Designing a minibinder for a bacterial pyridoxamine 5'-phosphate oxidase N-terminal domain-containing protein

Target sequence: MLHKMKAFLKEKDMCVLATCLGGKPHCSLMAYVTDDAGEVVYMTTLKDTQKYMNLKENPQVSLLIDNRERMDISRDRTCALTVSGSYFPPMDPQEKKSILSKISQKHSHLAQLVNDPRAEVLCIRIESFLLLEGALDAHFERVS

Starting binder, 88 residues: SSQQEVDQRKEQLFQMIALLSEFMERYPDELSPEEKQEFKDEMAVLERLYANVTASPESAREVRQQLEAAAALMERAKERIRRKRAAS

Computed backbone of the complex, before any changes:
């Protein structure tokens, strides 16, 4: 099951990022890439966004990925993956550059954002997955 | 703040550019050459807007209008693909 959840995460490229500060939730649509193991999610944002300000004080996040854009499946056969995890910053400027390069390679049309001097990198350590397949099938896995 | 507004608008444009690009990559054989060109033209418009975002109300209206235009472009393409699949 864990391999299937990681494969679904790696196949997709957009998610909803949920952050929360002071009991106030915030959702944003994010392009992402993963590490090779499917254990870390990488994103980029700009310094003065609500999500970045939230994460600096509360690193807990939730990600939602689904396949509802698939026009070849019915809605009762859609899948939704919820990822629970924690934000951490890159260790140093060299790691930041490496991650931005990964994002740019998968998302070639995002070069302006990746090269923006106000760009920041979000690293998210995955802690658990919840996969819903259709209306009735739910699967939960911890990462470790 | 005015920098917060600029950063948020830039991120909205970036998210829409990513959605348009992903749509073309996901359905490469179902978009006509004309539709692919429309998607590329819209992405170029959004890229120019990204470079020129300001905190002004005029910039805010321009960004909102182009985000709506990009969303409409994708919705028309989705509807045409659905009709084609239903007919086959």
């Amino acid at each position: 099951m864990l391999h299937k959840m990681k494969a679904f995460l790696k196949e997709k490229d957009m998610c909803v990022l949920a952050t929360c500060l002071g009991g106030k939730p915030h959702c944003s649509l994010m392009a992402y890439v993963t590490d090779d193991a499917g254990e870390v999610v990488y994103m980029t944002t700009l310094k003065d966004t609500q999500k970045y300000m939230n994460l600096k004080e509360n690193p807990q996040v939730s990600l939602l990925i689904d396949n509802r854009e698939r026009m070849d499946i019915s809605r009762d056969r859609t899948c939704a993956l919820t990822v629970s995890g924690s934000y951490f910053p890159p260790m140093d400027p060299q790691e930041k550059k490496s991650i931005l390069s990964k994002i740019s390679q998968k998302h070639s049309h995002l070069a302006q954002l990746v090269n923006d001097p106000r760009a920041e990198v979000l690293c998210i350590r995955i802690e658990s997955f919840l996969l819903l397949e259709g209306a009735l099938d739910a699967h939960f896995e911890r990462v470790s | 703040s005015s920098q917060q507004e600029v950063d948020q608008r830039k991120e909205q444009l970036f998210q829409m550019i990513a959605l348009l690009s992903e749509f073309m990559e996901r359905y490469p054989d179902e978009l006509s050459p004309e539709e692919k060109q429309e998607f590329k033209d819209e992405m170029a418009v959004l890229e120019r807007l990204y470079a020129n975002v300001t905190a002004s109300p005029e910039s805010a209206r321009e960004v909102r209008q182009q985000l709506e235009a990009a969303a409409a472009l994708m919705e028309r393409a989705k509807e045409r693909i659905r009709r084609k699949r239903a007919a086959s």

All structures and binding effects described here are computed predictions rather than measurements.

Variant 1. With the starting design as the baseline, E11K/A18L/S21Q/E22P sharply lowers predicted affinity. No reliable complex is modelled. The binder's E11, in helix 1, normally hydrogen-bonds to target T45 and the L46 backbone and forms a salt bridge with target K51, which a lysine would be expected to repel. Proline may also distort the helix, so no one mutation can be blamed.

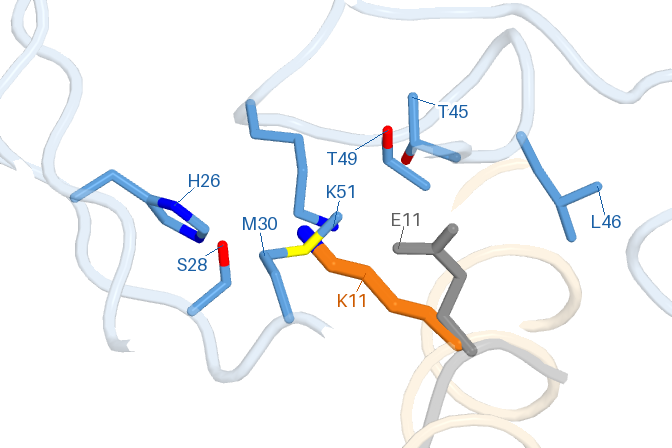
E11K laid onto the starting pose near target T45, L46 and K51, with the old side chain gray, the new one orange and target residues blue. These views use one predicted model apiece and draw its polar contacts as dashes; only those that persist from model to model count as bonds in the text.

Variant 2. I'd call F14A a big winner for predicted binding. In helix 1, the phenylalanine lies against target L110 and L113, while alanine reaches only L113. The binder's E47 gains contact with target Q112, but its E11 and M43 lose some contacts. The ring may be too bulky for the helix to seat well, though the contacts alone do not explain so large a gain. F14A is carried forward.

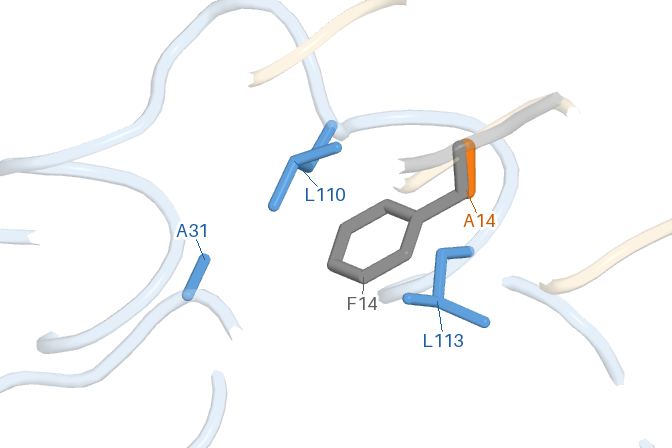
F14A beside target A31, L110 and L113.

Variant 3. With R85A, the binder's predicted affinity stays about where it was. The helix 3 arginine touches target M71 and D72 and hydrogen-bonds to the M71 backbone. Alanine gives this up at no evident cost, suggesting that these loop contacts contribute little. R85 stays.

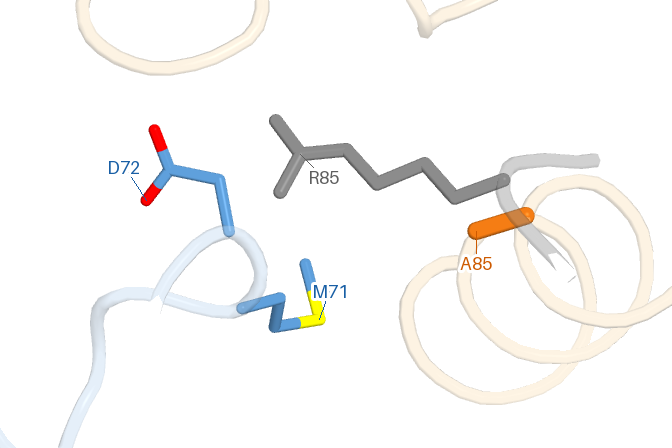
R85A beside target M71 and D72.

Variant 4. The binder bearing R26Y is predicted to underperform the best design so far by a wide margin. Its placement on the target becomes uncertain. The arginine, late in helix 1, forms a salt bridge with target E69, despite the like charge of target K12 nearby. Tyrosine cannot supply that positive charge, which probably matters beside this acidic loop residue.

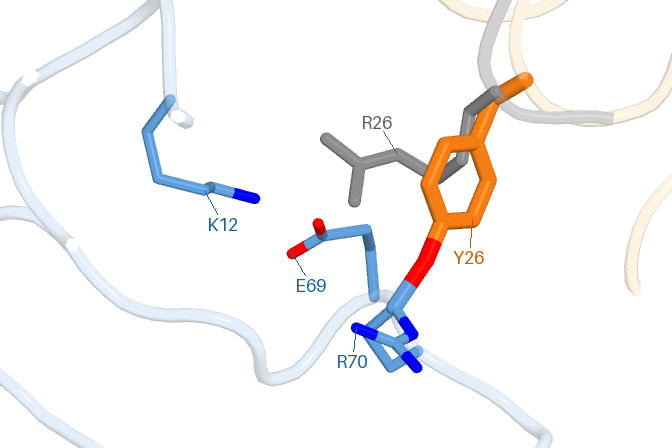
R26Y near target K12, E69 and R70.

Variant 5. The Q3E/Q4E/A14F/E47Q variant is predicted to bind far less strongly than the best design so far. No dependable pose emerges. It restores the ring whose removal helped, places new negative charges beside target D48, and alters the helix 2 residue that meets target Q112. Crowding and repulsion are both plausible, but their shares cannot be separated.

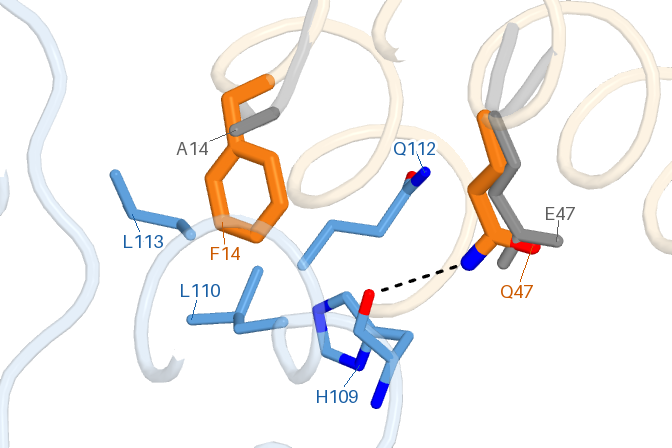
A14F and E47Q near target H109, L110, Q112 and L113.

Variant 6. The Q8E variant's modelled engagement with the target intensifies. The helix 1 glutamine only grazes target T49, whereas glutamate rests against it and hydrogen-bonds to the backbone of target Q50. A carboxylate is a good acceptor for a backbone NH, which may explain the gain. The binder's Q15 also shifts its hydrogen bond from the backbone of target L29 to that of A31, and its S21 loses one to target H109. Q8E is carried forward.

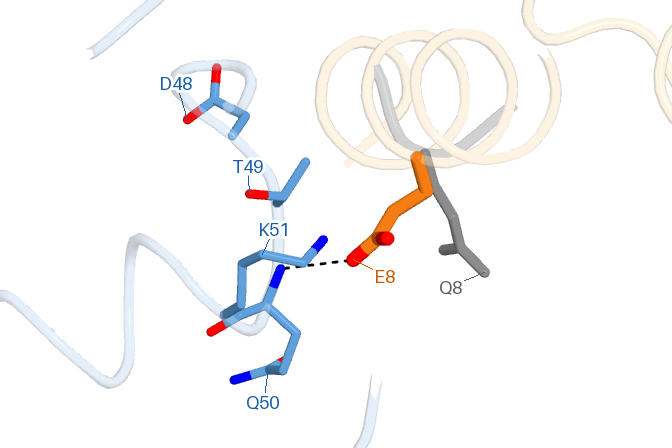
Q8E beside target T49, Q50 and K51.

Variant 7. Against the best design so far, Q15M/A18F/L19M/E22K raises predicted affinity. All four lie in helix 1. M15 trades a hydrogen bond for contact along target strand residues L29, M30 and A31. F18 keeps alanine's contacts with target M14 and L110 and extends to D13, A31 and H107, while M19 touches target M14 and L29 as leucine did. K22 replaces a like-charge encounter with target D13 by a salt bridge, and the binder's R26 now pairs with D13 too. Fuller nonpolar contact and better charge matching probably help, though no mutation is isolated. All four are carried forward.

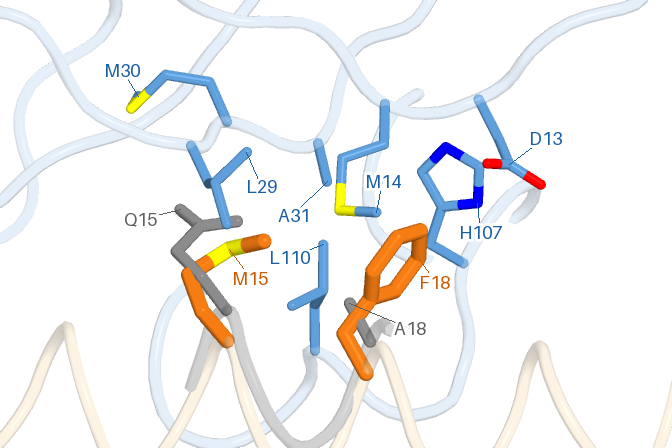
Q15M and A18F among target M14, L29, M30, A31, H107 and L110.

Variant 8. I'd call D7L/K10P/E47D/R85E a heavy loser for predicted binding. In helix 1, L7 forfeits the salt bridge to target R118 and the hydrogen bond to the D48 backbone, and P10 forfeits the salt bridge to target D116. The binder's Q3 and Q4 also lose touch with target D48. D47 adds a hydrogen bond to target Q112, and position 85 remains marginal. Lost charge pairs and a proline within the helix are the likeliest causes.

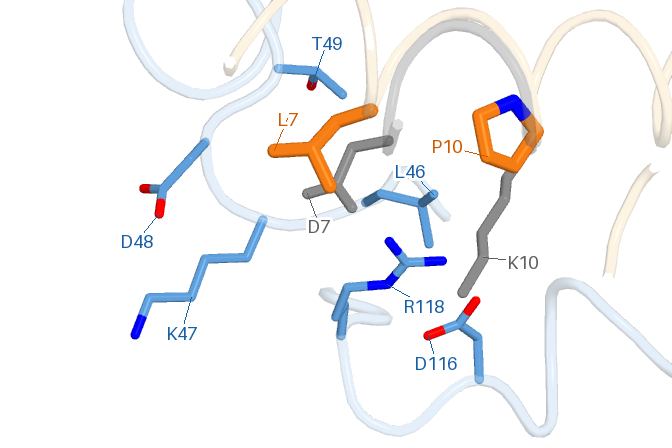
D7L and K10P near target L46, D48, D116 and R118.

Variant 9. With Q4L, predicted affinity is essentially unchanged. Near the start of helix 1, leucine meets target D48 and M53 just as glutamine does, so extra hydrophobicity seems to earn nothing here. Q4 stays.

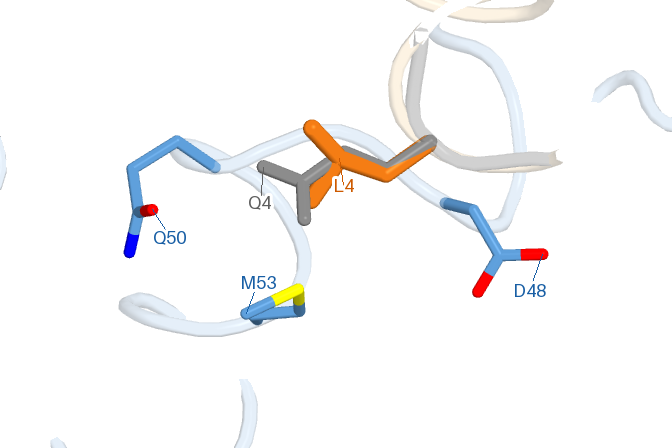
Q4L beside target D48, Q50 and M53.

Variant 10. The binder bearing Y50I/K78F/I81K/R82Q underperforms the best design so far in the predictions. In helix 2, isoleucine still touches target Q112 but lacks the tyrosine hydroxyl that bonds to target D116. In helix 3, F78 and Q82 contact target M71, while K81 loses isoleucine's hold on it. Either loss could contribute to the decline.

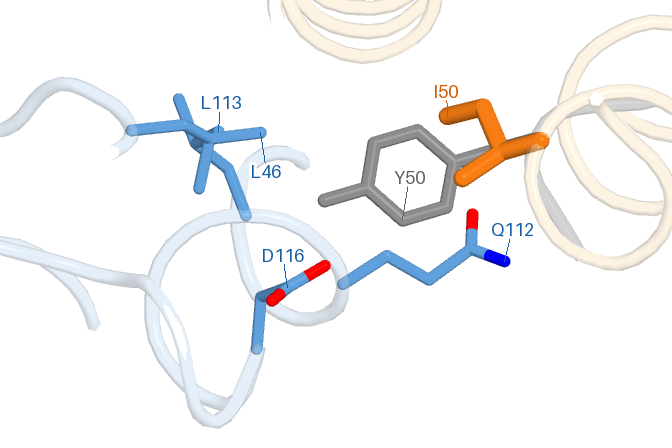
Y50I near target Q112, L113 and D116.

Variant 11. It seems from the modelling that the Q3T variant binds about as strongly as the best design so far. At the tip of helix 1, glutamine touches target D48 and R118. The shorter threonine keeps only D48, suggesting that reaching R118 from here is dispensable.

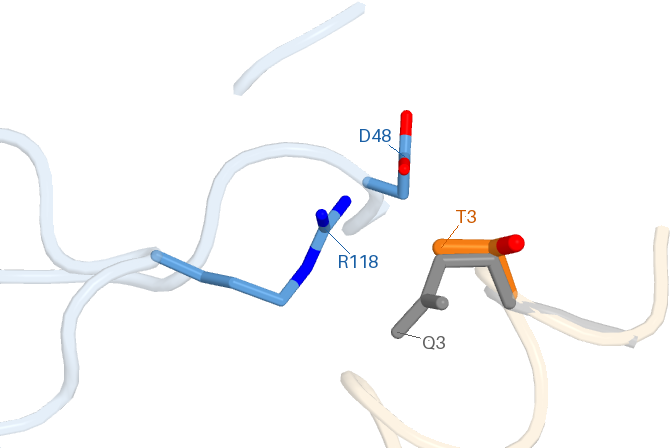
Q3T near target D48 and R118.

Variant 12. The Q3D variant's predicted engagement with the target remains steady. Aspartate also loses target R118, and it puts a negative charge beside target D48. Solvent exposure at the helix end may soften the repulsion.

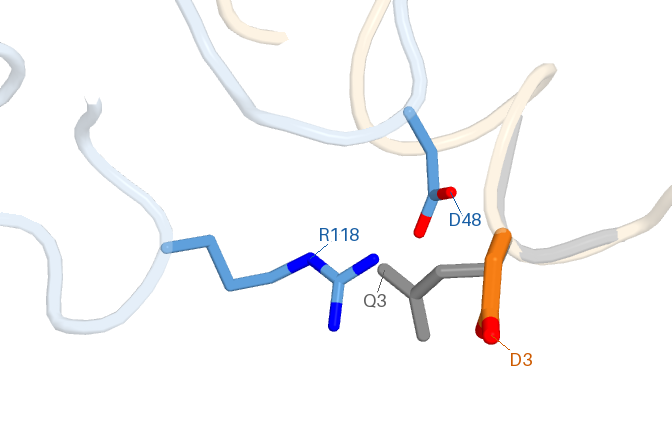
Q3D with target D48 and R118.

Variant 13. Measured against the best design so far only in prediction, Q3S keeps affinity at baseline. Serine gives up target R118 and hydrogen-bonds to target D48, with no net benefit. Position 3 appears tolerant of varied polar side chains, and Q3 stays.

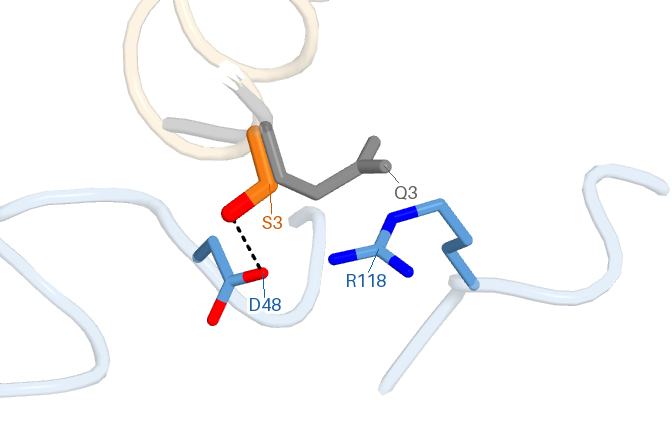
Q3S alongside target D48 and R118.

Variant 14. I'd call D7E/E11R/F18L/E47A a major loser for predicted binding. The variant cannot be placed on the target with confidence. R11 puts a positive charge where glutamate paired with target K51, echoing variant 1. However, both variants also carry leucine at position 18, which here replaces a ring with broad contacts. Lengthening the binder's D7 and trimming its E47 further obscure the cause.

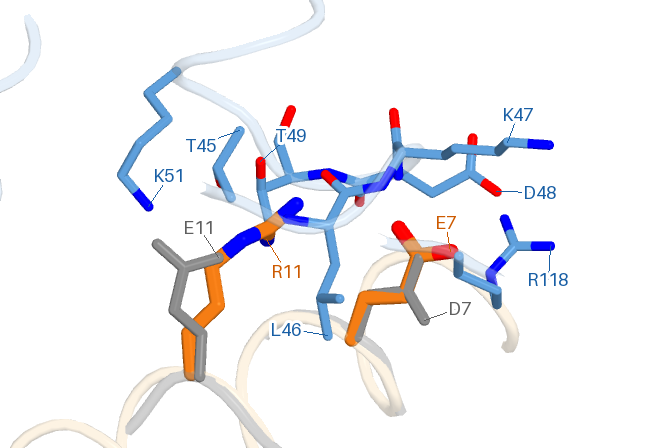
E11R and D7E laid onto the earlier design's pose, near target T45, D48, K51 and R118.

Variant 15. With M19Q/S21D/E47H/A51F, predicted affinity holds at about the same level. In helix 1, Q19 keeps target L29 but loses M14, and D21 adds a hydrogen bond to target H109. In helix 2, H47 still touches target Q112 without the backbone hydrogen bond, and F51 makes firmer contact with Q112 than alanine did. These positions may be permissive, or gains and losses may cancel. None is carried forward.

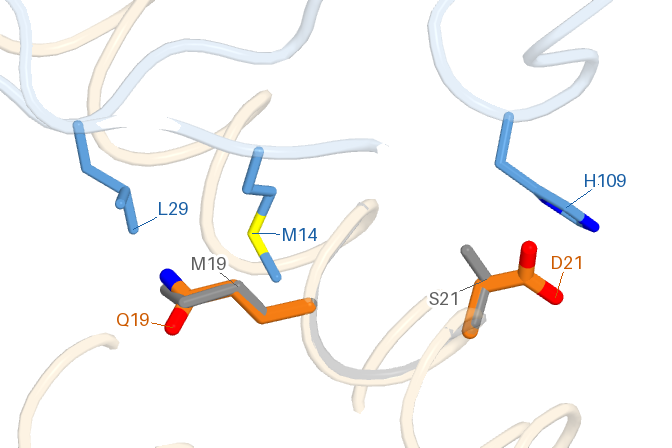
M19Q and S21D near target M14, L29 and H109.

Variant 16. The binder bearing E25M is predicted to perform like the best design so far. Methionine removes a like charge near target D13 but finds no lasting contact of its own. The binder's R26 also loses its salt bridge to D13, and its M15 loses target A31, perhaps offsetting any relief. E25 stays.

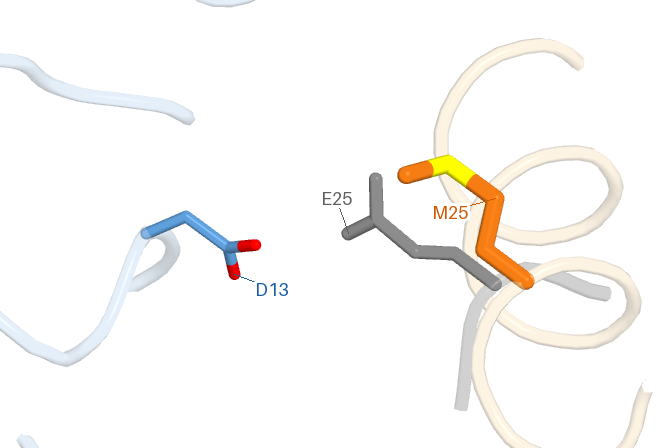
E25M near target D13.

Variant 17. The I17A variant appears, as modelled, to bind about as strongly as the best design so far. This helix 1 isoleucine only brushes target H109 and Q112, so alanine has little to lose. The binder's F18 also slips away from target D13 without evident cost. I17 stays.

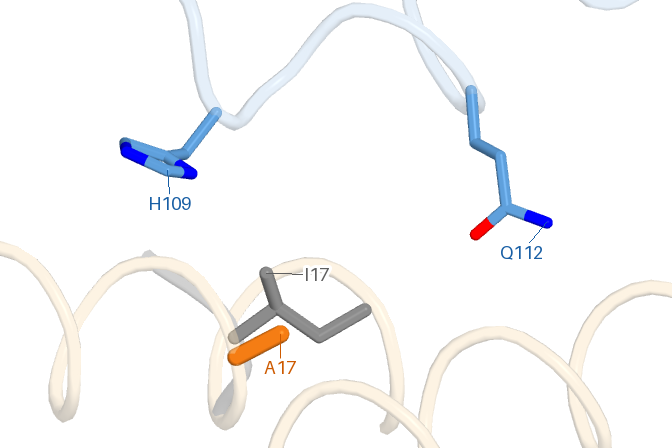
I17A near target H109 and Q112.

Variant 18. The Q4A variant's computed engagement with the target holds steady. Alanine keeps target D48 but no longer reaches M53, and the binder's Q3 loses D48. Together with Q4L, this suggests that position 4 contributes little. Q4 stays.

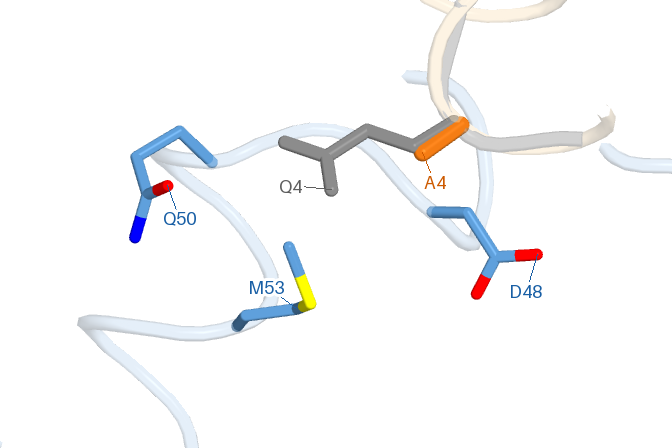
Q4A near target D48, Q50 and M53.

The best design overall is variant 7, which carries Q8E/F14A/Q15M/A18F/L19M/E22K. It is predicted to bind far better than the starting design, with a confidently modelled interface.

Final binder: SSQQEVDERKEQLAMMIFMLSKFMERYPDELSPEEKQEFKDEMAVLERLYANVTASPESAREVRQQLEAAAALMERAKERIRRKRAAS

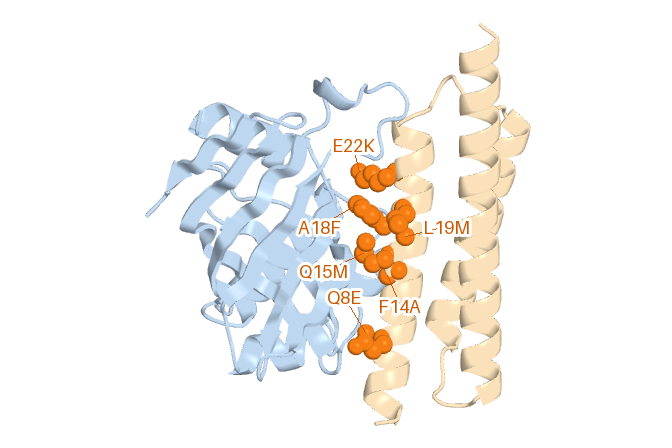
The final complex, with the target pale blue, the binder pale orange and side chains that differ from the start as orange spheres.

The predictions favor a binder whose helix 1 carries most of the interface, with charged residues on either side of a nonpolar center. The clearest evidence, from single mutations, supports a small alanine at binder position 14 against target L113, glutamate at 8 for the target Q50 backbone, and arginine at 26 beside target E69 and D13.

Support for the other positions comes from combined mutations. The favored pattern pairs binder D7 with target R118, binder K10 with target D116, and binder E11 with target T45, L46 and K51. Binder M15 and F18 cover the surface around target M14, L29 to A31 and L110, and binder K22 answers target D13. Outside helix 1, binder Y50 offers a hydroxyl to target D116, and binder I81 gives target M71 a nonpolar partner.

Binder positions 3, 4, 17, 25 and 85 accept the single substitutions tried without predicted gain. The predictions argue against phenylalanine at 14 and tyrosine at 26 and, less directly, against a positive charge at 11, leucine at 18, proline within helix 1, and loss of the salt bridges at 7 and 10.